# Side-chain changes in a minibinder against a minor capsid protein

A surface that mixes exposed nonpolar groups with charged side chains and open backbone poses a double problem: a binder must cover the first without depriving the others of hydrogen-bond partners. The site considered here, on a minor capsid protein from Eggerthellaceae, was of this kind. It combined a proline-rich N-terminal stretch, several aromatic rings and a cluster of charges.

Target sequence, possibly one domain of the protein: MIPPIPISVRTSSIRVRKPVESDFGGEYGEPETIENVRFEGVSAMVRDEYRLVDGAKGLLWVDATSKGAFAIPEGSLVSVDGGEWLTAASVAPFKGFGTRIHHWEIQLS

Starting binder of 81 residues: QLSDFLKLLKEFLAEISFNFSDPSEEARKIRKELITWLRAIIKEFQQEQESNDEEQMQQDFKPFIFFARLLRRAAKKDKKQ

A model of the two together, with the target as the first chain:
Amino acid sequence: MIPPIPISVRTSSIRVRKPVESDFGGEYGEPETIENVRFEGVSAMVRDEYRLVDGAKGLLWVDATSKGAFAIPEGSLVSVDGGEWLTAASVAPFKGFGTRIHHWEIQLS
Amino acid sequence: QLSDFLKLLKEFLAEISFNFSDPSEEARKIRKELITWLRAIIKEFQQEQESNDEEQMQQDFKPFIFFARLLRRAAKKDKKQ
């Protein structure tokens, strides 16, 4: 089994507001906190490895062992370390060799 | 190639094990966690070498290789080389 991403490099926390069904659209639930995540801004190294969406501000890793972790729905609002609210424009689960999710890779824009 | 990925990880493990001096206790903690993590990844990779789909194994490991490179950059925050 592939070990969790080392906690020493998961130095951020996020607040997440999931989209909720509404007549007007654009409504979100109460913020939920996920701790022990990694946010990496757009850099040459990130661009080399990932096809980023237009306007991406960076890539977020949420380990399955991150405190409060859940499968963040695409379209959720996400604030990293109290920063501006960004959109989870892409959410990719990664399982490695098993059937359980090891982590999510999320593009924030 | 599969062997190329394993070689890269082993070389990185050797680099951070022997060619690294720690400028702070936090840097020391990161290096120790990275060594432990890389050893575990290499073990999992070797156990999966009997997989009948080498291309799928490379795709499954690609994010971890990227993350190992990210951790190497973080572990070298002080100028060392």

All structures and outcomes were computed, and none rests on a binding measurement. Each variant was made from the running best and compared with it. Target residues are labelled as such, and all others belong to the binder, which met the target mainly through its second and fourth helices.

## Q to A at position 56 and F to V at position 66

Q56, in the third helix, had no steady target contact, whereas F66, in the fourth, lay against target M45, V46, E49, Y50 and W61. The pair of mutations was expected to help and became the running best. A56 stayed clear of the target, and V66 retained target M45, E49 and W61. New contacts by E33 and F45 suggested better seating of the second helix, but neither mutation could be credited alone.

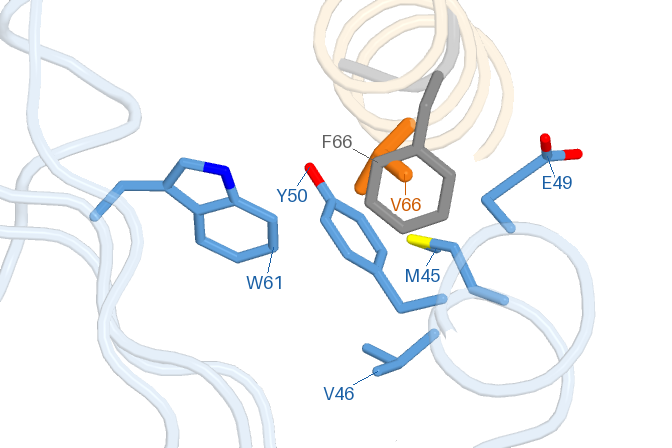
F to V at position 66 beside target M45, V46, E49, Y50 and W61, with the old side chain gray, the new one orange and target residues blue. In every panel, a dashed line is a polar contact in that particular model; the description keeps to bonds found in a majority of the models.

## A to L at position 56, L to D at position 70 and R to H at position 73

A56 lay off the interface, L70 touched target R38 and M45, and R73 formed a salt bridge with target E40 close to the like-charged target R38. By the model, this variant was far less likely to bind, and it could not be placed reliably. A carboxylate beside methionine and a lost salt bridge were both plausible costs.

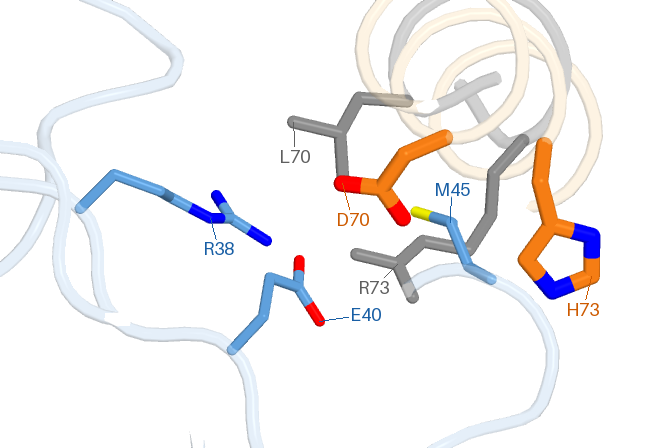
L to D at position 70 and R to H at position 73, near target R38, E40 and M45.

## E to A at position 33 and E to D at position 48

In the second helix, E33 hydrogen-bonded to target S8 and the backbone of target I7 and S8, while E48 rested on target F97. Shortening both was expected to hurt. The binder shifted, D48 still reached target F97, and A33 touched only target P6. The missing hydrogen bonds, which a methyl group cannot supply, were the likelier cause.

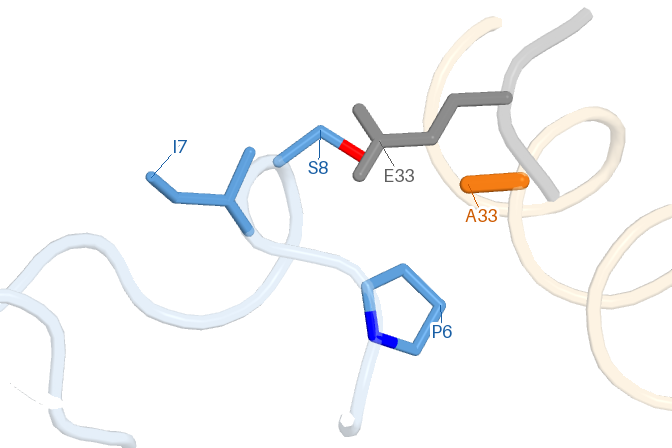
E to A at position 33, beside target P6, I7 and S8.

## P to K at position 63 and R to Q at position 73

P63, early in the fourth helix, sat against target F94 and H103, and R73 paired with target E40. The model made binding much less likely and gave no dependable arrangement. Lysine may have suited the aromatic patch poorly, and neutral glutamine could not preserve the salt bridge.

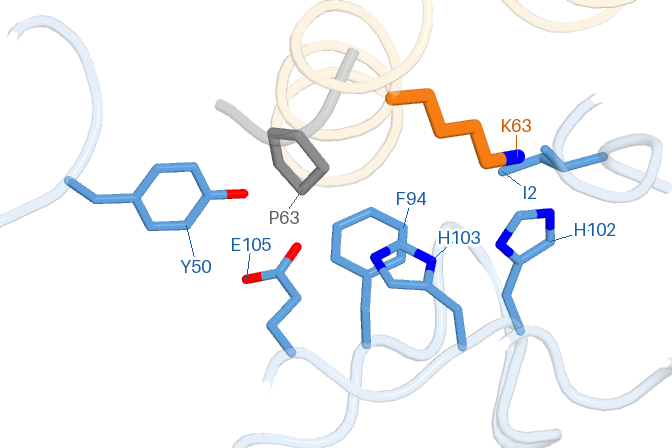
P to K at position 63, among target F94, H102 and H103.

## A to P at position 40, F to Y at position 64 and L to I at position 70

A40 touched target P3, F64 met target I2 and F94, and L70 met target R38 and M45. These mutations were expected to hurt badly, and the binder's position became uncertain. Proline removes a backbone hydrogen-bond donor and may have distorted the second helix, so the result said little about the other two changes.

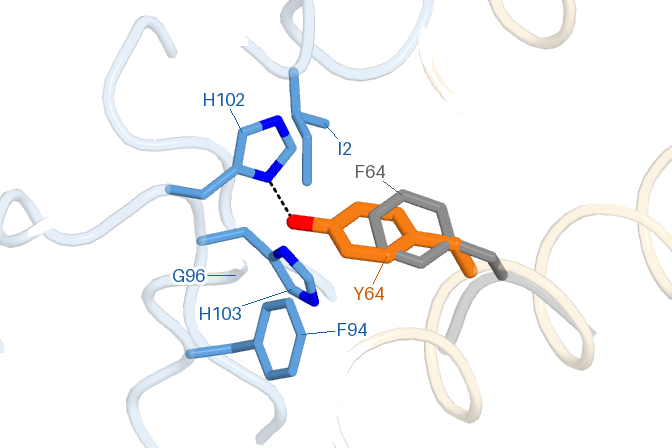
F to Y at position 64, near target I2, F94 and H102.

## E to Q at position 33 and R to F at position 73

E33 held the backbone around target S8, and R73 bridged to target E40. With both charges removed, modelled binding was far less likely and no trustworthy complex emerged. Glutamine has fewer accepting oxygens than glutamate and phenylalanine cannot pair with an acid, so either might have been responsible.

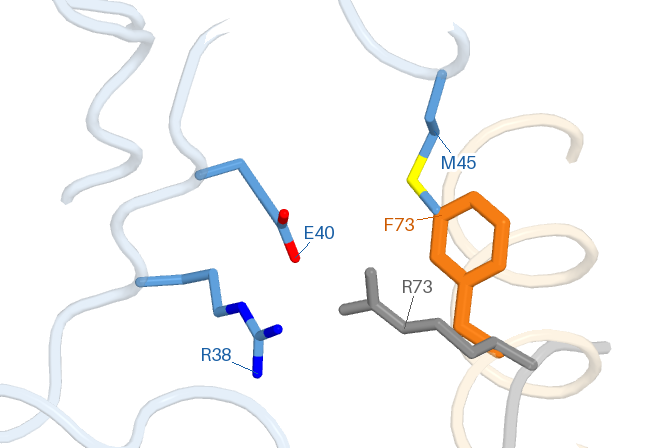
R to F at position 73, near target R38, E40 and M45.

## K to A at position 62

K62, in the fourth helix, lay along target E49 and Y50. Its truncation was expected to hurt. A62 made no steady contact, and neighbouring Q59 and P63 lost target F97 and F94, respectively. In this setting, the long side chain had apparently helped steady that end of the helix.

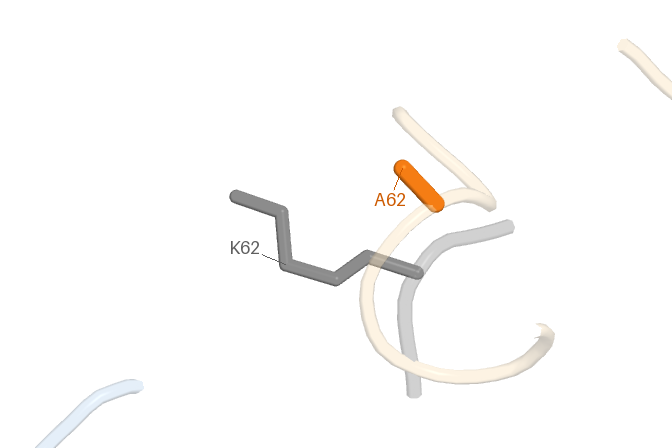
K to A at position 62, with no target residue close enough to be drawn.

## F to A at position 67

The ring of F67 spanned target I5, W61 and H103. Without it, the design was less likely to bind, by the model. A67 reached only target W61, and I41 and F45 lost their contacts with the target's N-terminal stretch. This single mutation suggested that the position needed bulk to fill the space between those target residues.

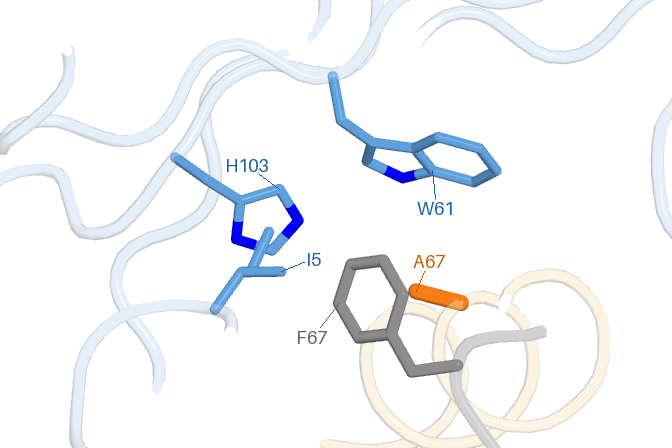
F to A at position 67, between target I5, W61 and H103.

## E to R at position 55, K to G at position 62 and P to E at position 63

E55, in the third helix, had no lasting contact, K62 met target E49 and Y50, and P63 met target F94 and H103. The combination was expected to hurt, and its placement was unreliable. Glycine may have loosened the helix while glutamate brought charge to an aromatic surface.

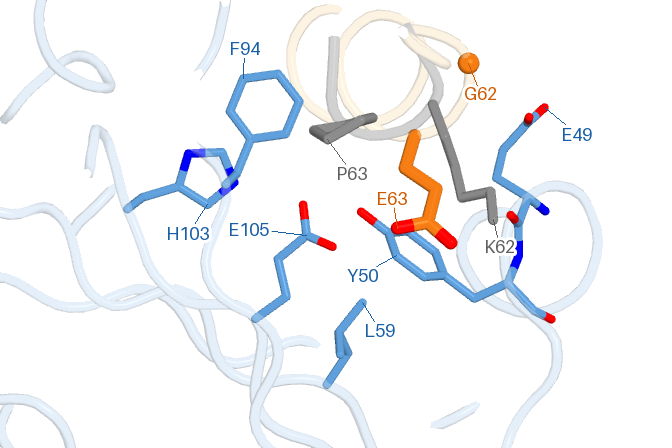
K to G at position 62 and P to E at position 63, near target E49, Y50, F94 and H103.

## W to L at position 37 and R to Y at position 69

W37 covered target P3 and P6 and hydrogen-bonded to the backbone of target P4, while R69 touched target M45 and paired with target E49. The predicted chance of binding fell sharply, with no credible docking. Leucine offers neither a flat face for prolines nor a donor, and tyrosine lacks arginine's charge, so both changes probably carried a cost.

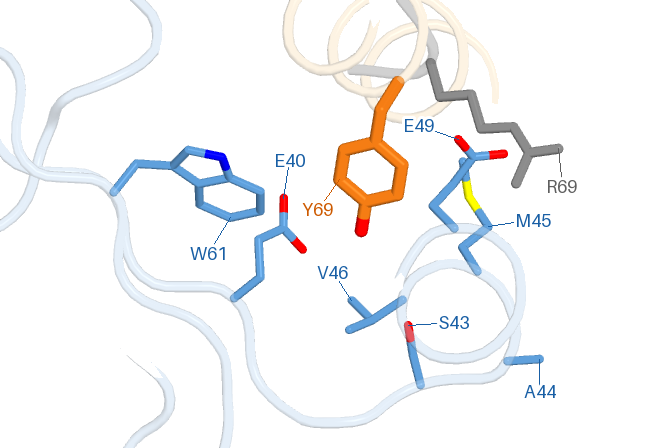
R to Y at position 69, beside target M45, V46 and E49.

## D to N at position 60, P to V at position 63 and F to L at position 67

D60, in the loop before the fourth helix, grazed target F94. P63 touched target F94 and H103, and F67 touched target I5, W61 and H103. Binding was less likely, by the model. In a shifted complex, N60 met target F97, V63 met target I2, F94 and H102, and L67 met target I5 and H102. These contacts evidently did not offset the losses, which included target W61 at position 67 and the hydrogen bond from W37 to target P4.

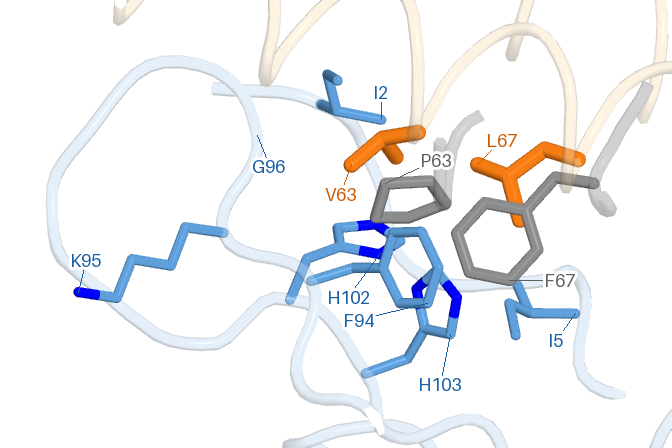
P to V at position 63 and F to L at position 67, near target I2, I5, F94 and H102.

## K to H at position 62, F to S at position 67 and L to Y at position 70

K62 lay on target E49 and Y50, F67 on target I5, W61 and H103, and L70 on target R38 and M45. This set was expected to hurt. The binder moved and H62 lost contact, although S67 hydrogen-bonded to target W61 and E105. Y70 spread over target M45, V46, Y50 and W61 and bonded to the backbone of target V46. The new polar contacts may have been poor compensation for the ring at 67.

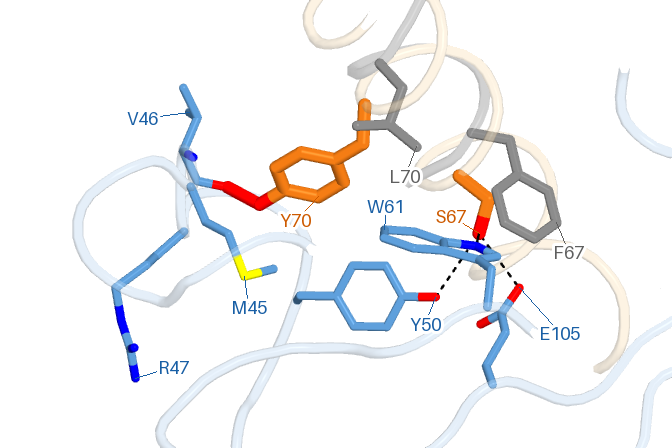
F to S at position 67 and L to Y at position 70, near target V46, Y50, W61 and E105.

## E to Q at position 33, Q to Y at position 59 and K to L at position 62

E33 bonded around target S8, and K62 touched target E49 and Y50. Q59, in the loop, bonded to the backbone of target G96 and touched target F97. The variant was much less likely to bind, by the model, and had no well-defined position. Glutamine at 33 again accompanied a large loss, but it was never tested alone.

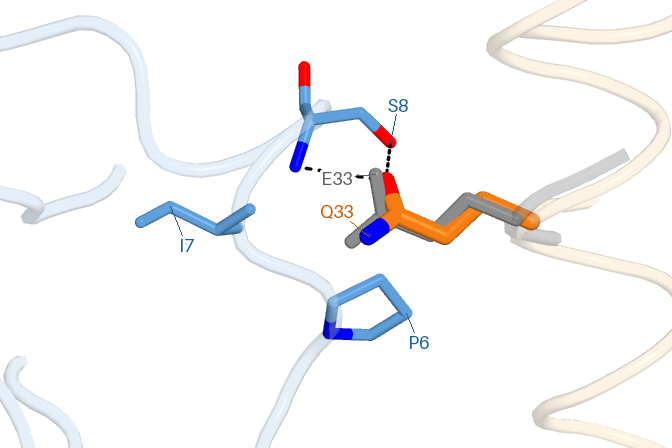
E to Q at position 33, beside target P6, I7 and S8.

## I to L at position 30, Q to T at position 59 and F to Y at position 67

I30, in the second helix, touched target S8, Q59 met target G96 and F97, and F67 met target I5, W61 and H103. Together the mutations were expected to hurt greatly. Burying a hydroxyl at 67 might have been costly, but without a reliable structure the cause remained open.

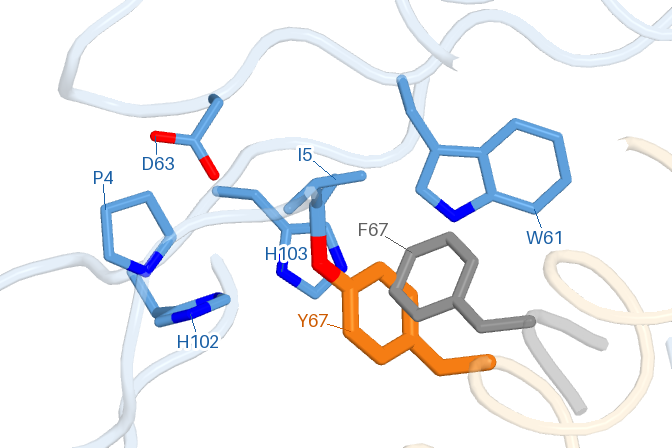
F to Y at position 67, near target I5, W61 and H103.

## W to R at position 37 and E to A at position 44

W37 covered target P3 and P6 and bonded to target P4, while E44 touched target M1 and I2 and bonded to the backbone of target M1. Modelled binding became far less likely, and the placement doubtful. Two holds on the target's N-terminal stretch had probably been weakened at once.

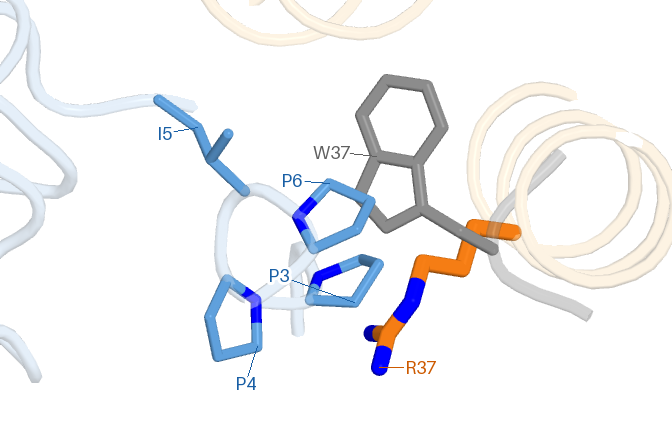
W to R at position 37, against target P3, P4, I5 and P6.

## Q to A at position 59, K to A at position 62 and V to Y at position 66

Q59 bonded to target G96, K62 touched target E49 and Y50, and V66 touched target M45, E49 and W61. By the model, this variant was more likely to bind, and all three mutations entered the running best. A59 only brushed target F97, while A62 this time reached target E49 and Y50. Y66 lay against target M45, E49, Y50 and W61 and hydrogen-bonded to target R38 and E40. A ring with a polar tip plausibly suited this mixed surface, although its contribution was not isolated.

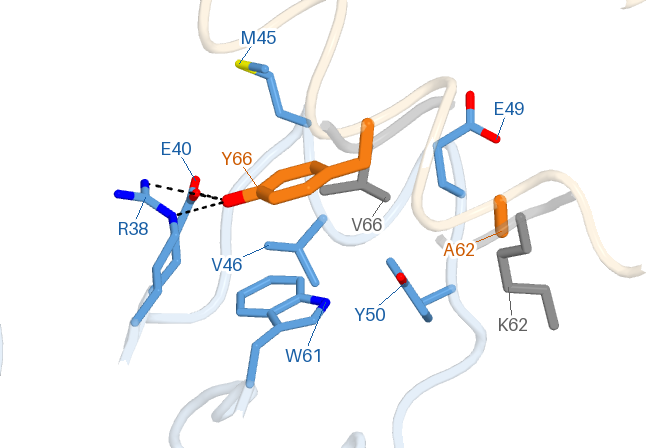
V to Y at position 66 and K to A at position 62, near target R38, E40, E49, Y50 and W61.

## L to I at position 71

L71, in the fourth helix, touched target P6 and V9. The exchange was expected to make little difference and was not kept. I71 made no steady contact, but L34 took up the same two target residues, which perhaps compensated.

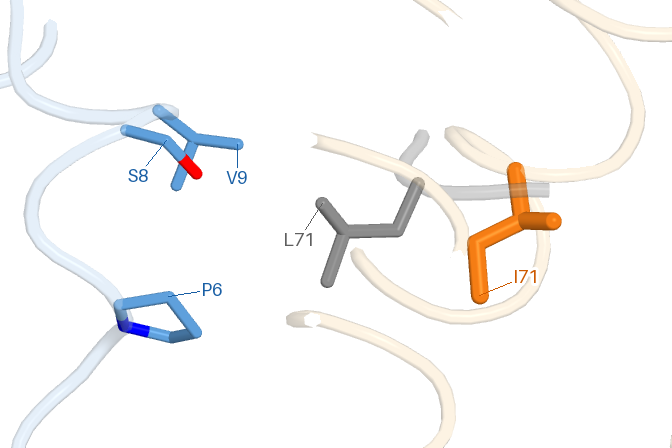
L to I at position 71, near target P6, S8 and V9.

## I to L at position 41, F to L at position 67 and L to R at position 71

I41 touched target P3, F67 now met target I5, V9, R38 and W61, and L71 met target P6 and V9. A steep fall in the likelihood of binding was predicted, and no convincing complex formed. Losing the ring while adding charge beside nonpolar residues offered a possible explanation.

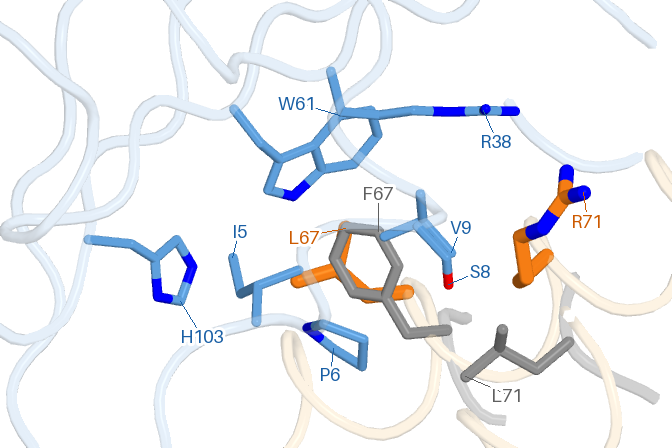
F to L at position 67 and L to R at position 71, near target I5, P6, V9 and W61.

## F to W at position 64

F64, in the fourth helix, rested on target I2 and F94. Enlarging it was expected to help, and the mutation was kept. W64 retained both partners and extended to target G96, H102 and H103. The binder shifted, bringing I41 and F45 onto target I2. The broader indole seemed to fill this recess more completely.

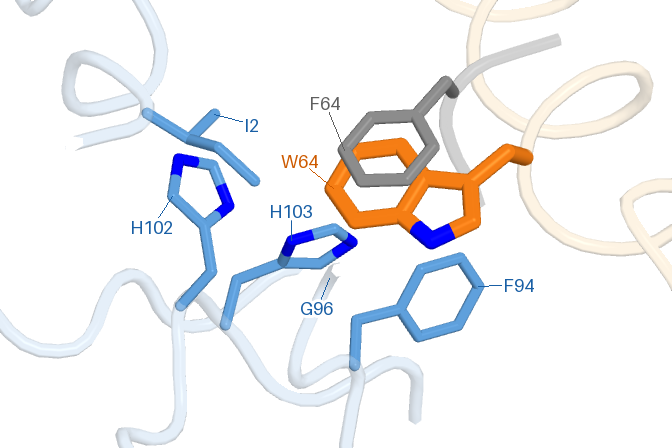
F to W at position 64, among target I2, F94, G96, H102 and H103.

## What the predictions favored at this site

The W64 variant was the best overall, also carrying A56, A59, A62 and Y66. By the model, it was far more likely to bind than the starting design, and its interface was predicted with confidence.

Final sequence: QLSDFLKLLKEFLAEISFNFSDPSEEARKIRKELITWLRAIIKEFQQEQESNDEEAMQADFAPWIYFARLLRRAAKKDKKQ

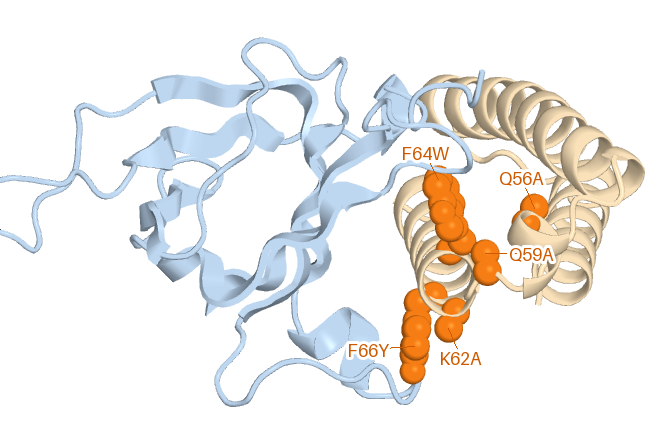
The whole final complex, with the target pale blue, the binder pale orange and side chains that differ from the start as orange spheres.

Single mutations gave the firmest guidance. The predictions favored tryptophan over phenylalanine at 64, against target I2, F94, H102 and H103, and phenylalanine over alanine at 67, against target I5 and W61. Position 71 tolerated isoleucine, whereas alanine at 62 hurt alone but was accommodated alongside A59 and Y66.

Combined mutations pointed less surely to keeping W37 over the target's prolines, E33 and E44 as partners for exposed backbone, P63 against target F94 and a nonpolar residue at 70. Tyrosine appeared suitable at 66, though after the final shift it touched only target Y50, and target R38 and E40 formed salt bridges with D78 and K77 instead. The predictions disfavored combinations that placed charge on nonpolar patches, introduced proline within the second helix, or removed the arginines at 69 and 73.